Designing a nanobody against AcpK

A glutamate sits among valines and leucines on a helix of the target, the polyketide biosynthesis acyl-carrier protein AcpK from Actinomycetes, placing a negative charge beside an oily surface. The binder facing it is a 115-residue nanobody. All structures and binding changes described here are computed, not measured.

Target sequence: MTAPRPPRGGRAEVERAILAAVAEIVPGVARADITADKHLRDLGADSVDRVEIILSVLDRLGVREPLASFSDLPNIGALTEFLYERMGK

Starting nanobody: QVQLQESGGGLVQAGGSLRLSCAVSGITVSIYNMYWYRQAPGKQRELVAIILNNGQPYYADSAKGRFTISRDNTKNTVYLQMDNLKPEDTAVYYCNAKESNDDYWGQGTQVTVSS

Co-folded model of the target and the binder:
């Protein structure tokens, strides 16, 4: 039996991009710890790591957005919703 | 062909300064986000500083207040000014250029800080 494929696009695509970027950039973070209520700093990402993560996610999703737009987002859930809104354009 | 060539590394006493240079050919540095990474023996490579294509810099907590990333577009060169060096800054330092599908690396330059 195969698991259902996640839908193309949408929040799941954003979530996958964030997971991949965090795994590449912040060593030792367990996938289970990457949850919507966490800020990237809670995963051990310092300020330059967080910039690197956002740049990677923007590239993966093909989203053009200034980095300043991300500075006040309180957690991964907010980041996901923000990016999801930009993908729908 | 794209080439990133780091220089300016060496041996320096704690408290000293070095300026690293990354001379770039085959691409225009102002189009790319430019990065400095470092890797100490037995440790994972870590990001030290970014200068975005728009000129905005960002620094790792370990580098803030001591390191300055900059670029000179007329020389197609990126710099890392490292002040107040500490033994824990000992590493090979790598220059990296990223834009969309492009990810170019230099060969690295050794920095050794003695106590």
């Amino acid at each position: 039996m195969t698991a259902p494929r996640p839908p193309r696009g949408g929040r799941a695509e954003v979530e996958r991009a964030i997971l991949a970027a965090v795994a590449e950039i912040v060593p030792g973070v367990a996938r289970a710890d990457i949850t919507a209520d966490k800020h990237l700093r809670d995963l051990g990402a310092d300020s330059v790591d967080r910039v690197e993560i956002i740049l990677s996610v923007l590239d993966r999703l093909g989203v053009r957005e200034p980095l300043a737009s991300f500075s006040d987002l309180p957690n991964i859930g907010a980041l996901t919703e923000f990016l999801y809104e930009r993908m729908g354009k | 062909q794209v080439q990133l060539q780091e220089s300016g590394g060496g041996l320096v006493q704690a408290g000293g300064s070095l300026r690293l240079s990354c001379a770039v050919s085959g691409i225009t540095v102002s189009i790319y986000n430019m990065y400095w990474y470092r890797q100490a023996p037995g440790k994972q490579r870590e990001l030290v500083a970014i200068i975005l294509n728009n000129g905005q810099p960002y620094y790792a907590d370990s580098a803030k207040g001591r390191f300055t990333i900059s670029r000179d577009n007329t020389k197609n060169t990126v710099y890392l000014q490292m002040d107040n060096l500490k033994p824990e800054d000992t590493a090979v330092y790598y220059c990296n250029a990223k834009e969309s599908n492009d990810d170019y690396w230099g060969q690295g330059t050794q920095v050794t800080v003695s106590s």

Numbering runs sequentially along each chain and follows no antibody scheme. That glutamate is target Glu52, and it begins hydrogen-bonded to binder Tyr37. Elsewhere in the nanobody framework, Leu47 rests against target Val48 and Glu52, Gln44 meets target Pro27, and Asp61 and Lys64 hydrogen-bond to target Asp46 and Ser47, respectively. Of the binding loops, called CDRs, CDR2 lies against target Val48, Val51 and Leu67. Each mutant is made from, and compared with, the best design so far.

1. Binder Asn33 in CDR1 grazes target Leu55. In CDR2, Tyr58 lies against target Val51 and Leu67, and Tyr59 has a backbone hydrogen bond with target Ser47. Is there any binding benefit from N33R, Y58H and Y59M together? Result: Yes, a predicted benefit, and all three carry forward. Arg33 lies along target Leu55 and forms a salt bridge with target Asp59. His58 keeps only the Val51 contact, Met59 makes little contact, and binder Leu52 eases off target Leu67. Binder Tyr35 takes over from Tyr37 in bonding to target Glu52. The salt bridge plausibly helps, but this mutant cannot separate the mutations.

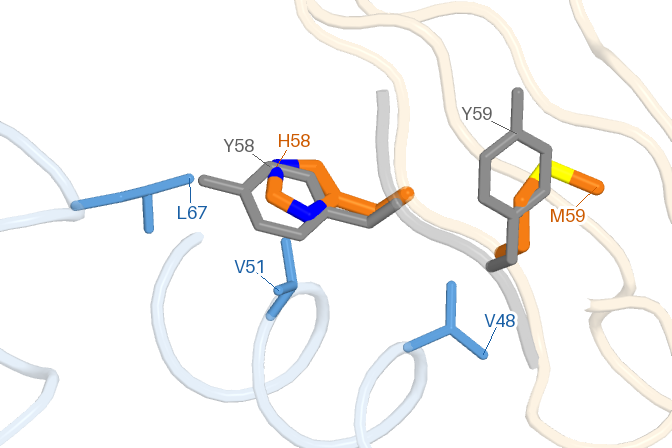
Y58H and Y59M near target Val48, Val51 and Leu67, with old side chains gray, new ones orange and target residues blue. The close-ups each come from a single predicted structure, whose polar contacts are dashed; only those that persist from model to model count as bonds in the text.

2. Binder Leu52 in CDR2 only brushes target Leu55 and Leu67. How does the L52F mutant stack up against the best design so far? Result: Far behind it in predicted binding, so leucine stays. The mutant cannot be placed reliably on the target. Although its neighbours are hydrophobic, a rigid aromatic ring may need more room than they allow.

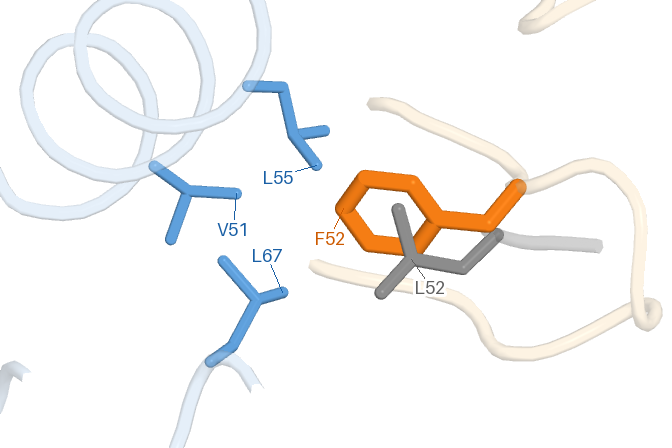
L52F beside target Val51, Leu55 and Leu67.

3. Binder Tyr35 in CDR1 leans on target Glu52 and hydrogen-bonds to it, while binder Leu52 skims target Leu55 and Leu67. Does binding survive Y35V with L52F intact? Result: No, it is predicted to weaken greatly, and the pair is dropped. No dependable complex emerges. Since L52F alone does similar harm, this says little about valine at position 35.

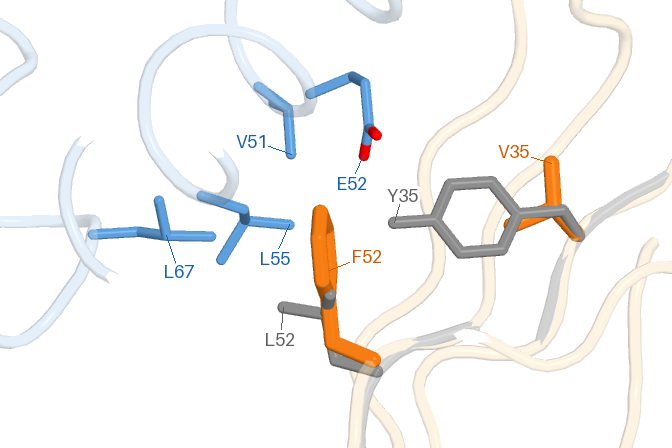
L52F and Y35V laid onto the earlier pose, with target Val51, Glu52, Leu55 and Leu67.

4. Binder Val29 in CDR1 has no lasting contact with the target. Would you estimate that V29I improves, impairs or maintains binding? Result: It likely improves it, by prediction, and Ile29 is kept. Isoleucine makes no lasting contact either. Binder His58 gains contact with target Leu67, and binder Asp61 stops pressing against target Asp46. The extra carbon may adjust how the loop sits, but the contacts give no direct explanation.

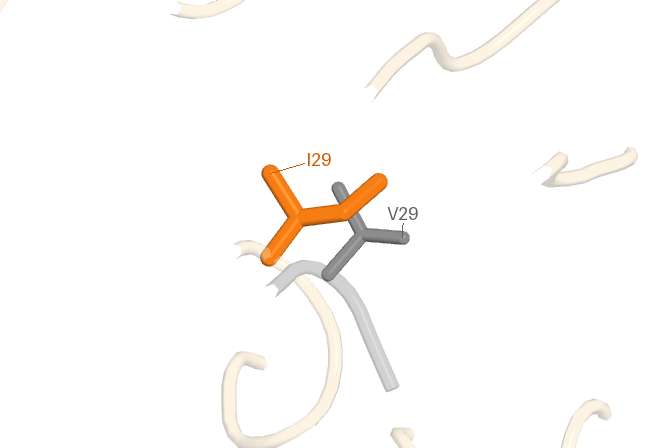
V29I, with no target residue close enough to draw.

5. Binder Asn101 in CDR3 has no regular partner on the target. Does N101M raise binding? Result: It doesn't; predicted binding is about flat, and Asn101 stays. Methionine also finds no partner, though binder Asp61 settles back against target Asp46. A hydrophobic side chain presumably earns little without a surface to cover.

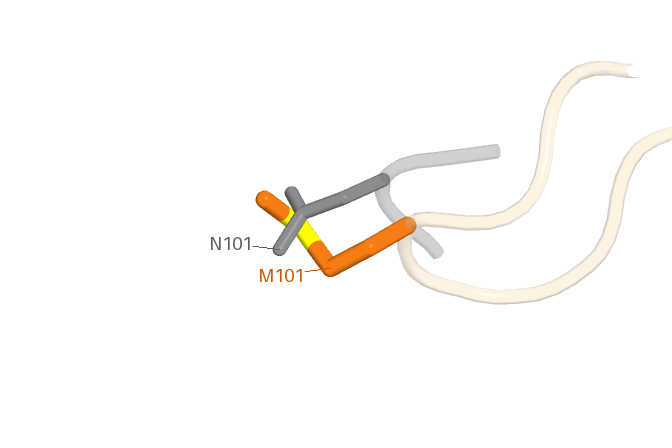
N101M, with no target residue within drawing range.

6. Binder Met59 lightly touches target Ser47 and Val48. Which direction does binding move with M59R? Result: Sharply downward in the prediction, so Met59 remains. Arginine touches the same residues just as lightly, but binder Arg33 loses its salt bridge to target Asp59 and binder Gln44 leaves target Pro27. Binder His58 trades target Leu67 for a hydrogen bond to Ser47, while binder Leu52 takes up Leu67. A long, charged side chain with no acidic partner may disturb the fit well beyond its own position.

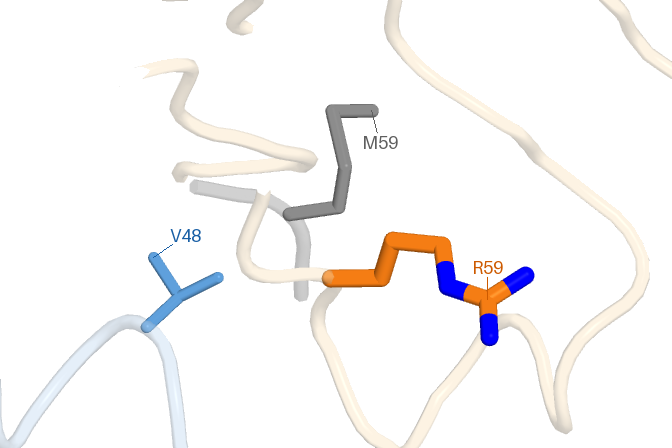
M59R beside target Val48.

7. Binder Arg33 contacts target Leu55 and Asp59, binder Ile50 covers target Val48, Val51 and Glu52, and binder His58 meets target Val51 and Leu67. Is there any binding benefit from R33G, I50E and H58I? Result: None. The set is a large predicted liability and is discarded. Its placement is too uncertain to give contacts. Glycine cannot form a salt bridge, and glutamate would bring a negative charge up to the target's valines and Glu52, but no single mutation can be blamed.

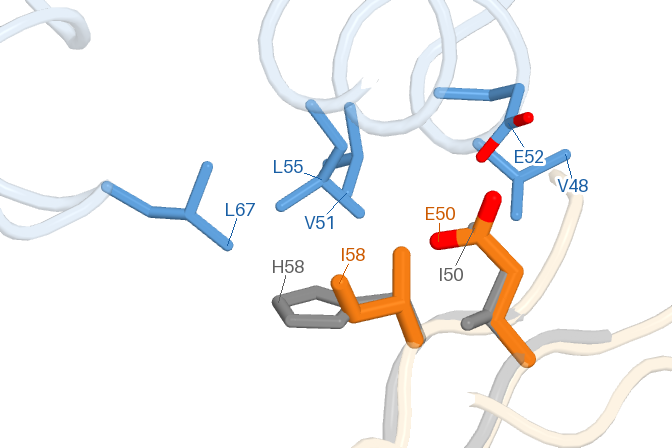
I50E and H58I laid onto the earlier pose, with target Val48, Val51, Glu52, Leu55 and Leu67.

8. Binder Tyr35 offers target Glu52 both a surface to rest on and a hydrogen bond. How does Y35D compare with the best design so far? Result: Behind it on computed binding, so it is not kept. Asp35 holds no steady contact. Binder Arg33 switches from target Asp59 to Glu52, binder Ile50 loses Glu52, and the contact with target Pro27 goes. Aspartate is probably too short to fill the space, and its charge would repel the glutamate.

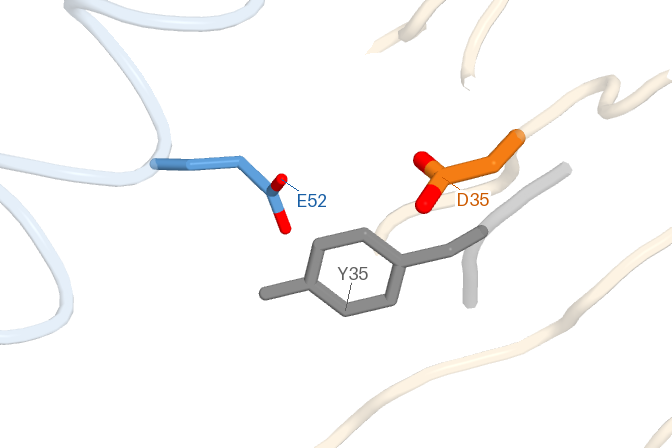
Y35D beside target Glu52.

9. Binder Arg33 reaches target Leu55 and Asp59, binder Tyr35 bonds to target Glu52, and binder His58 sits against target Val51 and Leu67. Does binding come through R33N, Y35K and H58G intact? Result: No, modelled binding weakens severely, and none is retained. There is no trustworthy arrangement to inspect. Removing the arginine's charge and both rings probably strips away too much, though each mutation's share is unknown.

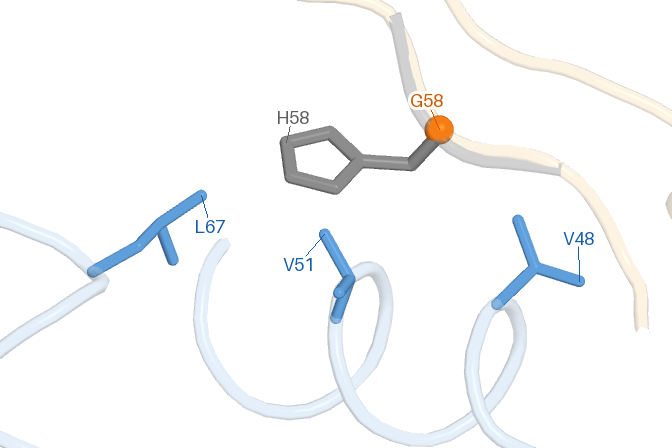
H58G laid onto the earlier pose, with target Val48, Val51 and Leu67.

10. Binder Arg33 lies across target Leu55 and pairs with target Asp59. Is R33S likely to improve, impair or maintain binding? Result: It is predicted to impair it greatly, so Arg33 stays. The nanobody shifts, leaving Ser33 just grazing target Leu67. Binder Tyr35 moves from target Glu52 to Leu55, and binder Gln44 leaves target Pro27. This single mutation suggests that arginine's reach and charge help hold the whole interface in position.

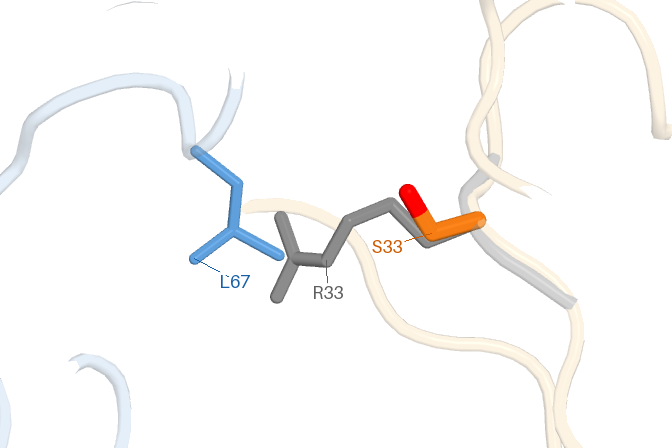
R33S near target Leu67, with the old binder laid onto the new pose.

11. Binder Tyr35 rests on target Glu52 and shares a hydrogen bond with it. Does Y35K raise binding? Result: It doesn't; it lowers predicted binding steeply and is dropped. Lysine beside glutamate looks attractive on paper, yet no reliable complex results. One possibility is that shielding a charged group from water here costs more than pairing it would return.

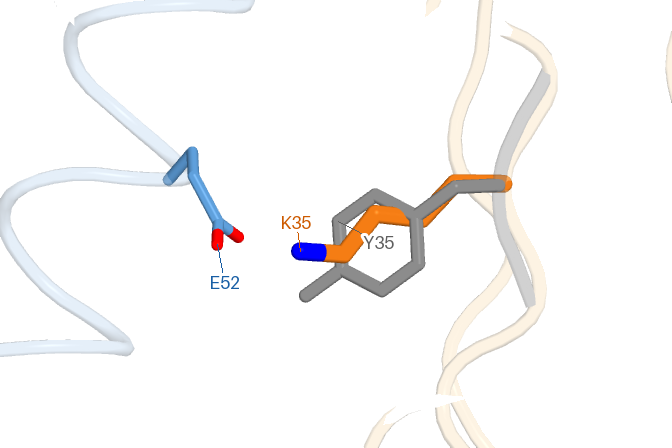
Y35K laid onto the earlier pose, with target Glu52.

12. Binder Tyr35 and Ile50 both touch target Glu52, and Ile50 also covers target Val48 and Val51. Which way does binding move with Y35H and I50Y? Result: Far downward, as computed, and neither is kept. The docking is too uncertain to read. Tyrosine may be too bulky for the space isoleucine fills, but the histidine could also contribute.

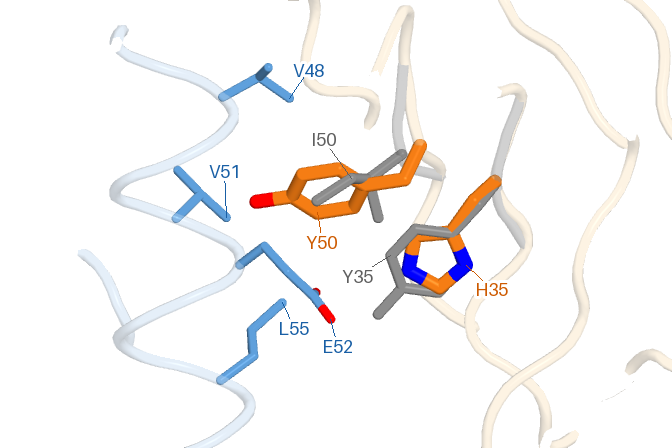
I50Y and Y35H laid onto the earlier pose, with target Val48, Val51, Glu52 and Leu55.

13. Binder His58 nestles against target Val51 and Leu67. Does H58M bring any binding benefit? Result: None. It is a major predicted liability, so His58 remains. The mutant finds no convincing position on the target. Both tyrosine and histidine sit against Val51 in earlier designs, so a flat ring with a polar group may suit this spot better than a flexible, oily chain.

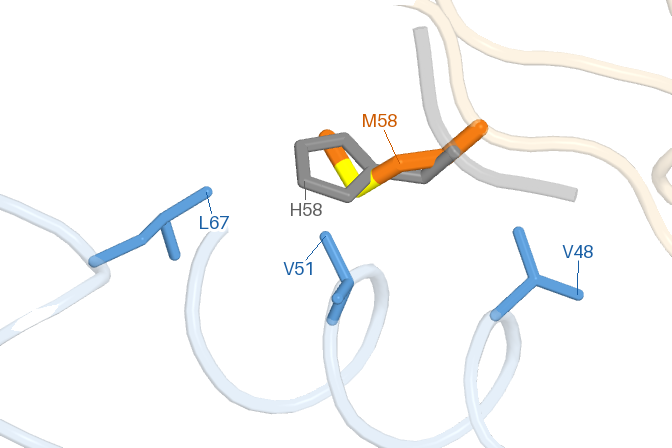
H58M beside target Val48, Val51 and Leu67.

14. Binder Tyr35 touches and hydrogen-bonds to target Glu52, while binder Asp103 in CDR3 has no steady target contact. How does Y35L with D103S stack up against the best design so far? Result: Ahead of it in predicted binding, and both carry forward. Leu35 still rests on Glu52, without the hydrogen bond, and Ser103 has no partner. Binder Arg33 adds a salt bridge to target Glu52, and binder Lys98 gains one to target Glu24. Binder His58 loses target Leu67, and binder Asp61 loses its bond to target Ser47. Leucine may make room for the arginine, and removing Asp103 may free the lysine, but neither mutation is tested alone.

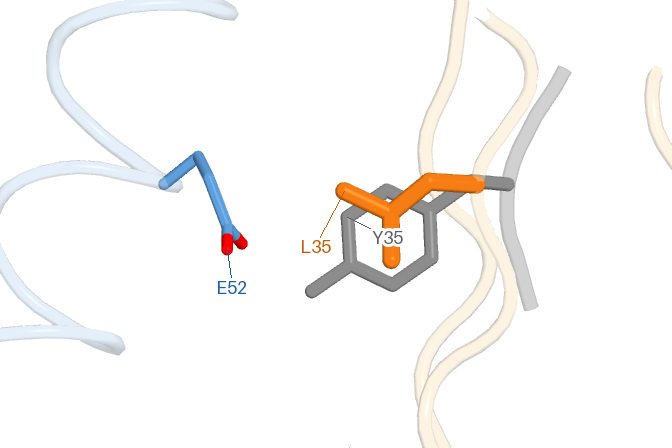
Y35L beside target Glu52.

15. Binder Leu35 touches target Glu52, binder Ile50 covers target Val48, Val51 and Glu52, and binder His58 meets Val51. Does binding survive L35F, I50K and H58Y intact? Result: No, it is expected to weaken greatly, and the set is rejected. No credible complex is available. Tyr58 is accommodated in the starting design, so suspicion falls more on a buried lysine or a crowding phenylalanine, without proof against either.

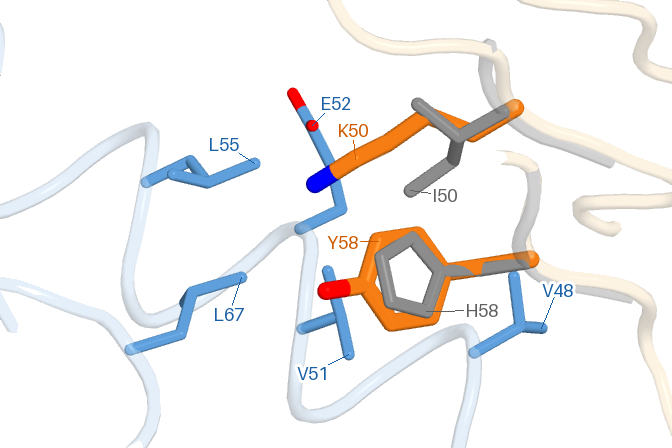
I50K and H58Y laid onto the earlier pose, with target Val48, Val51, Glu52, Leu55 and Leu67.

16. Binder Asp102 in CDR3 makes no persistent target contact. Would you expect D102R to improve, impair or maintain binding? Result: It likely impairs it, by a wide predicted margin, so Asp102 stays. Arg102 finds no partner and the nanobody shifts. Binder Lys98 loses target Glu24, and binder Asp61 loses its backbone hydrogen bond with target Asp46. The charge reversal may rearrange CDR3, perhaps by repelling Lys98.

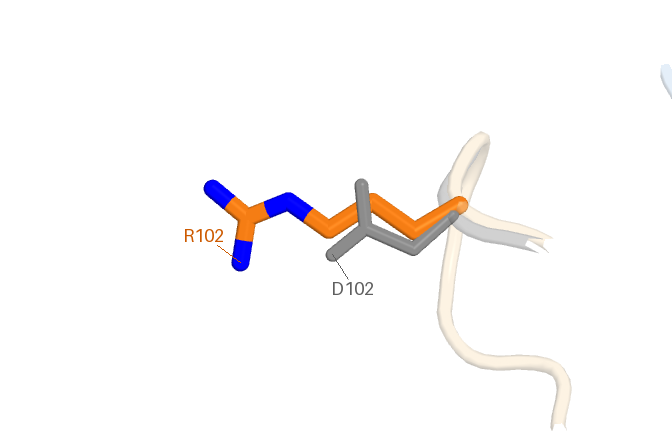
D102R with the old binder laid onto the new pose and no target residue close enough to draw.

17. Binder Asn54 in CDR2 has no stable contact with the target. Does N54D raise binding? Result: It does, in the prediction, and Asp54 carries forward. The aspartate likewise has no stable contact, and nothing is gained or lost elsewhere. The contacts do not explain this improvement.

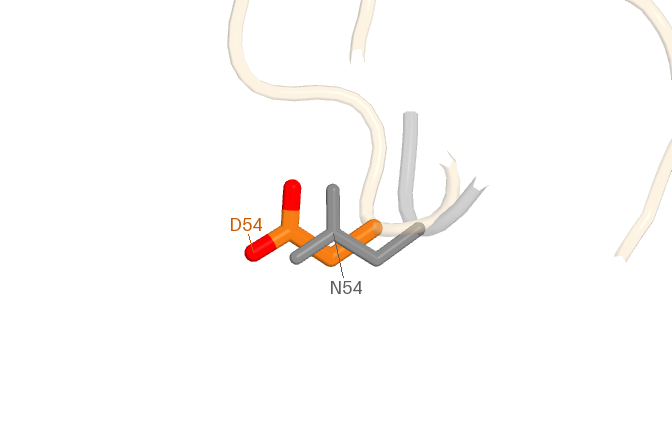
N54D, with no target residue near enough to show.

18. Binder Arg33 now forms salt bridges with target Glu52 and Asp59 while lying on target Leu55. Which direction does binding move with R33D? Result: Steeply downward, as modelled, and arginine is retained. The nanobody moves, and Asp33 merely brushes target Leu67. Binder Leu35 and Ile50 come away from target Glu52, and binder Gln44 from target Pro27. The shift resembles the one with serine, suggesting that losing arginine is the main cost, with charge repulsion possibly adding to it.

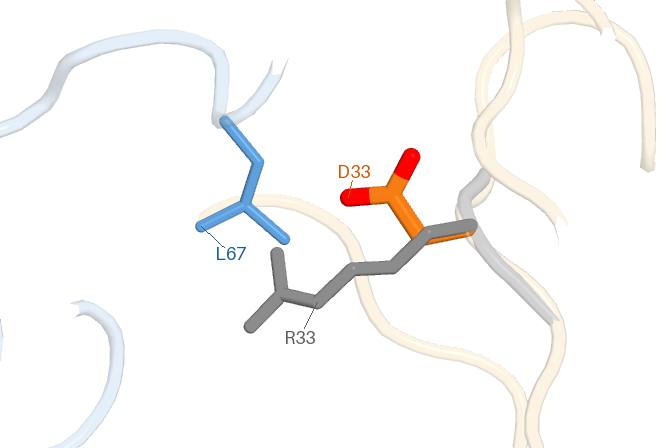
R33D near target Leu67, with the old binder laid onto the new pose.

19. Binder Arg33 engages target Glu52, Leu55 and Asp59, binder Met59 skims target Ser47 and Val48, and binder Lys98 forms salt bridges with target Glu24 and Glu52. Is there any binding benefit from R33D, M59Y and K98Y? Result: None. Together they are a heavy predicted liability and are dropped. In a shifted complex, Asp33 and Tyr59 make only glancing contacts, Tyr98 lies on target Leu55 and Leu67, and binder Ser100 gains a backbone hydrogen bond with target Arg64. These apparently cannot replace the lost salt bridges. R33D is very damaging alone, so the other mutations cannot be judged.

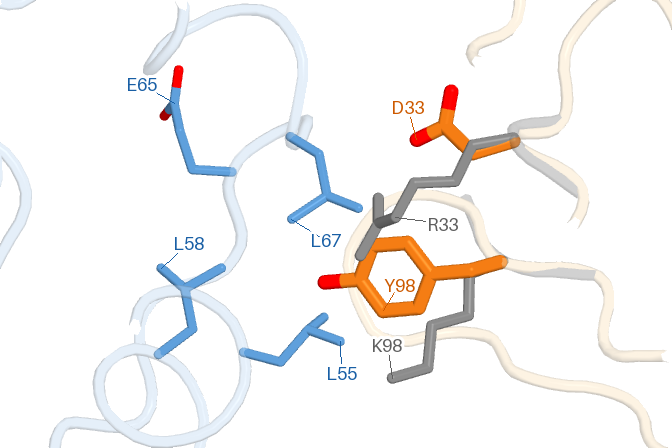
K98Y and R33D near target Leu55, Leu58, Glu65 and Leu67, with the old binder laid onto the new pose.

The best design overall is mutant 17, which carries V29I, N33R, Y35L, N54D, Y58H, Y59M and D103S. It is predicted to bind far better than the starting nanobody, and its interface is modelled with confidence.

Final nanobody: QVQLQESGGGLVQAGGSLRLSCAVSGITISIYRMLWYRQAPGKQRELVAIILNDGQPHMADSAKGRFTISRDNTKNTVYLQMDNLKPEDTAVYYCNAKESNDSYWGQGTQVTVSS

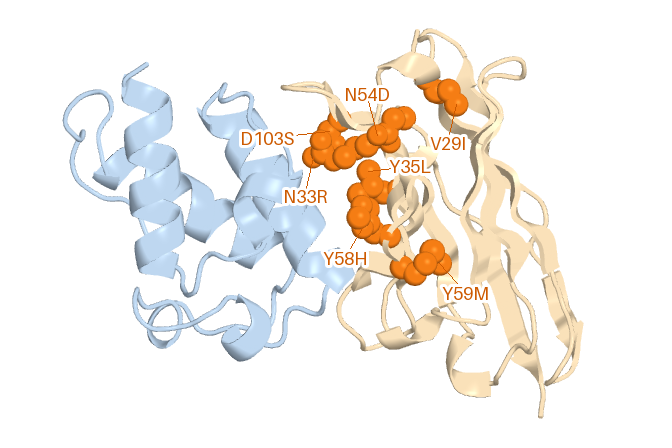
The whole final complex, with the target pale blue, the binder pale orange and side chains that differ from the start as orange spheres.

The predictions favor a binder that covers the target's hydrophobic patch and reaches the surrounding acids with long, positive side chains. Binder Arg33 is the clearest case, spanning target Glu52, Leu55 and Asp59, while binder Lys98 links target Glu24 and Glu52. Uncharged residues supply the close fit: binder Leu35 against target Glu52, binder Leu47 and Ile50 over the target's valines, and the ring of binder His58 on target Val51. Framework Gln44, Asp61 and Lys64 meet target Pro27, Asp46 and Ser47, although no mutant tests them. Away from the interface, the predictions also prefer binder Ile29 and Asp54, for unclear reasons.

On the binder, the predictions argue against serine or aspartate at 33, either charge at 35, phenylalanine at 52 and methionine at 58. Charged or bulky residues at 50 also look unfavorable, though they appear only in combinations. Arginine at 59 or 102 fares badly despite the acidic site, so positive charge is favored where it has room and can reach a target carboxylate.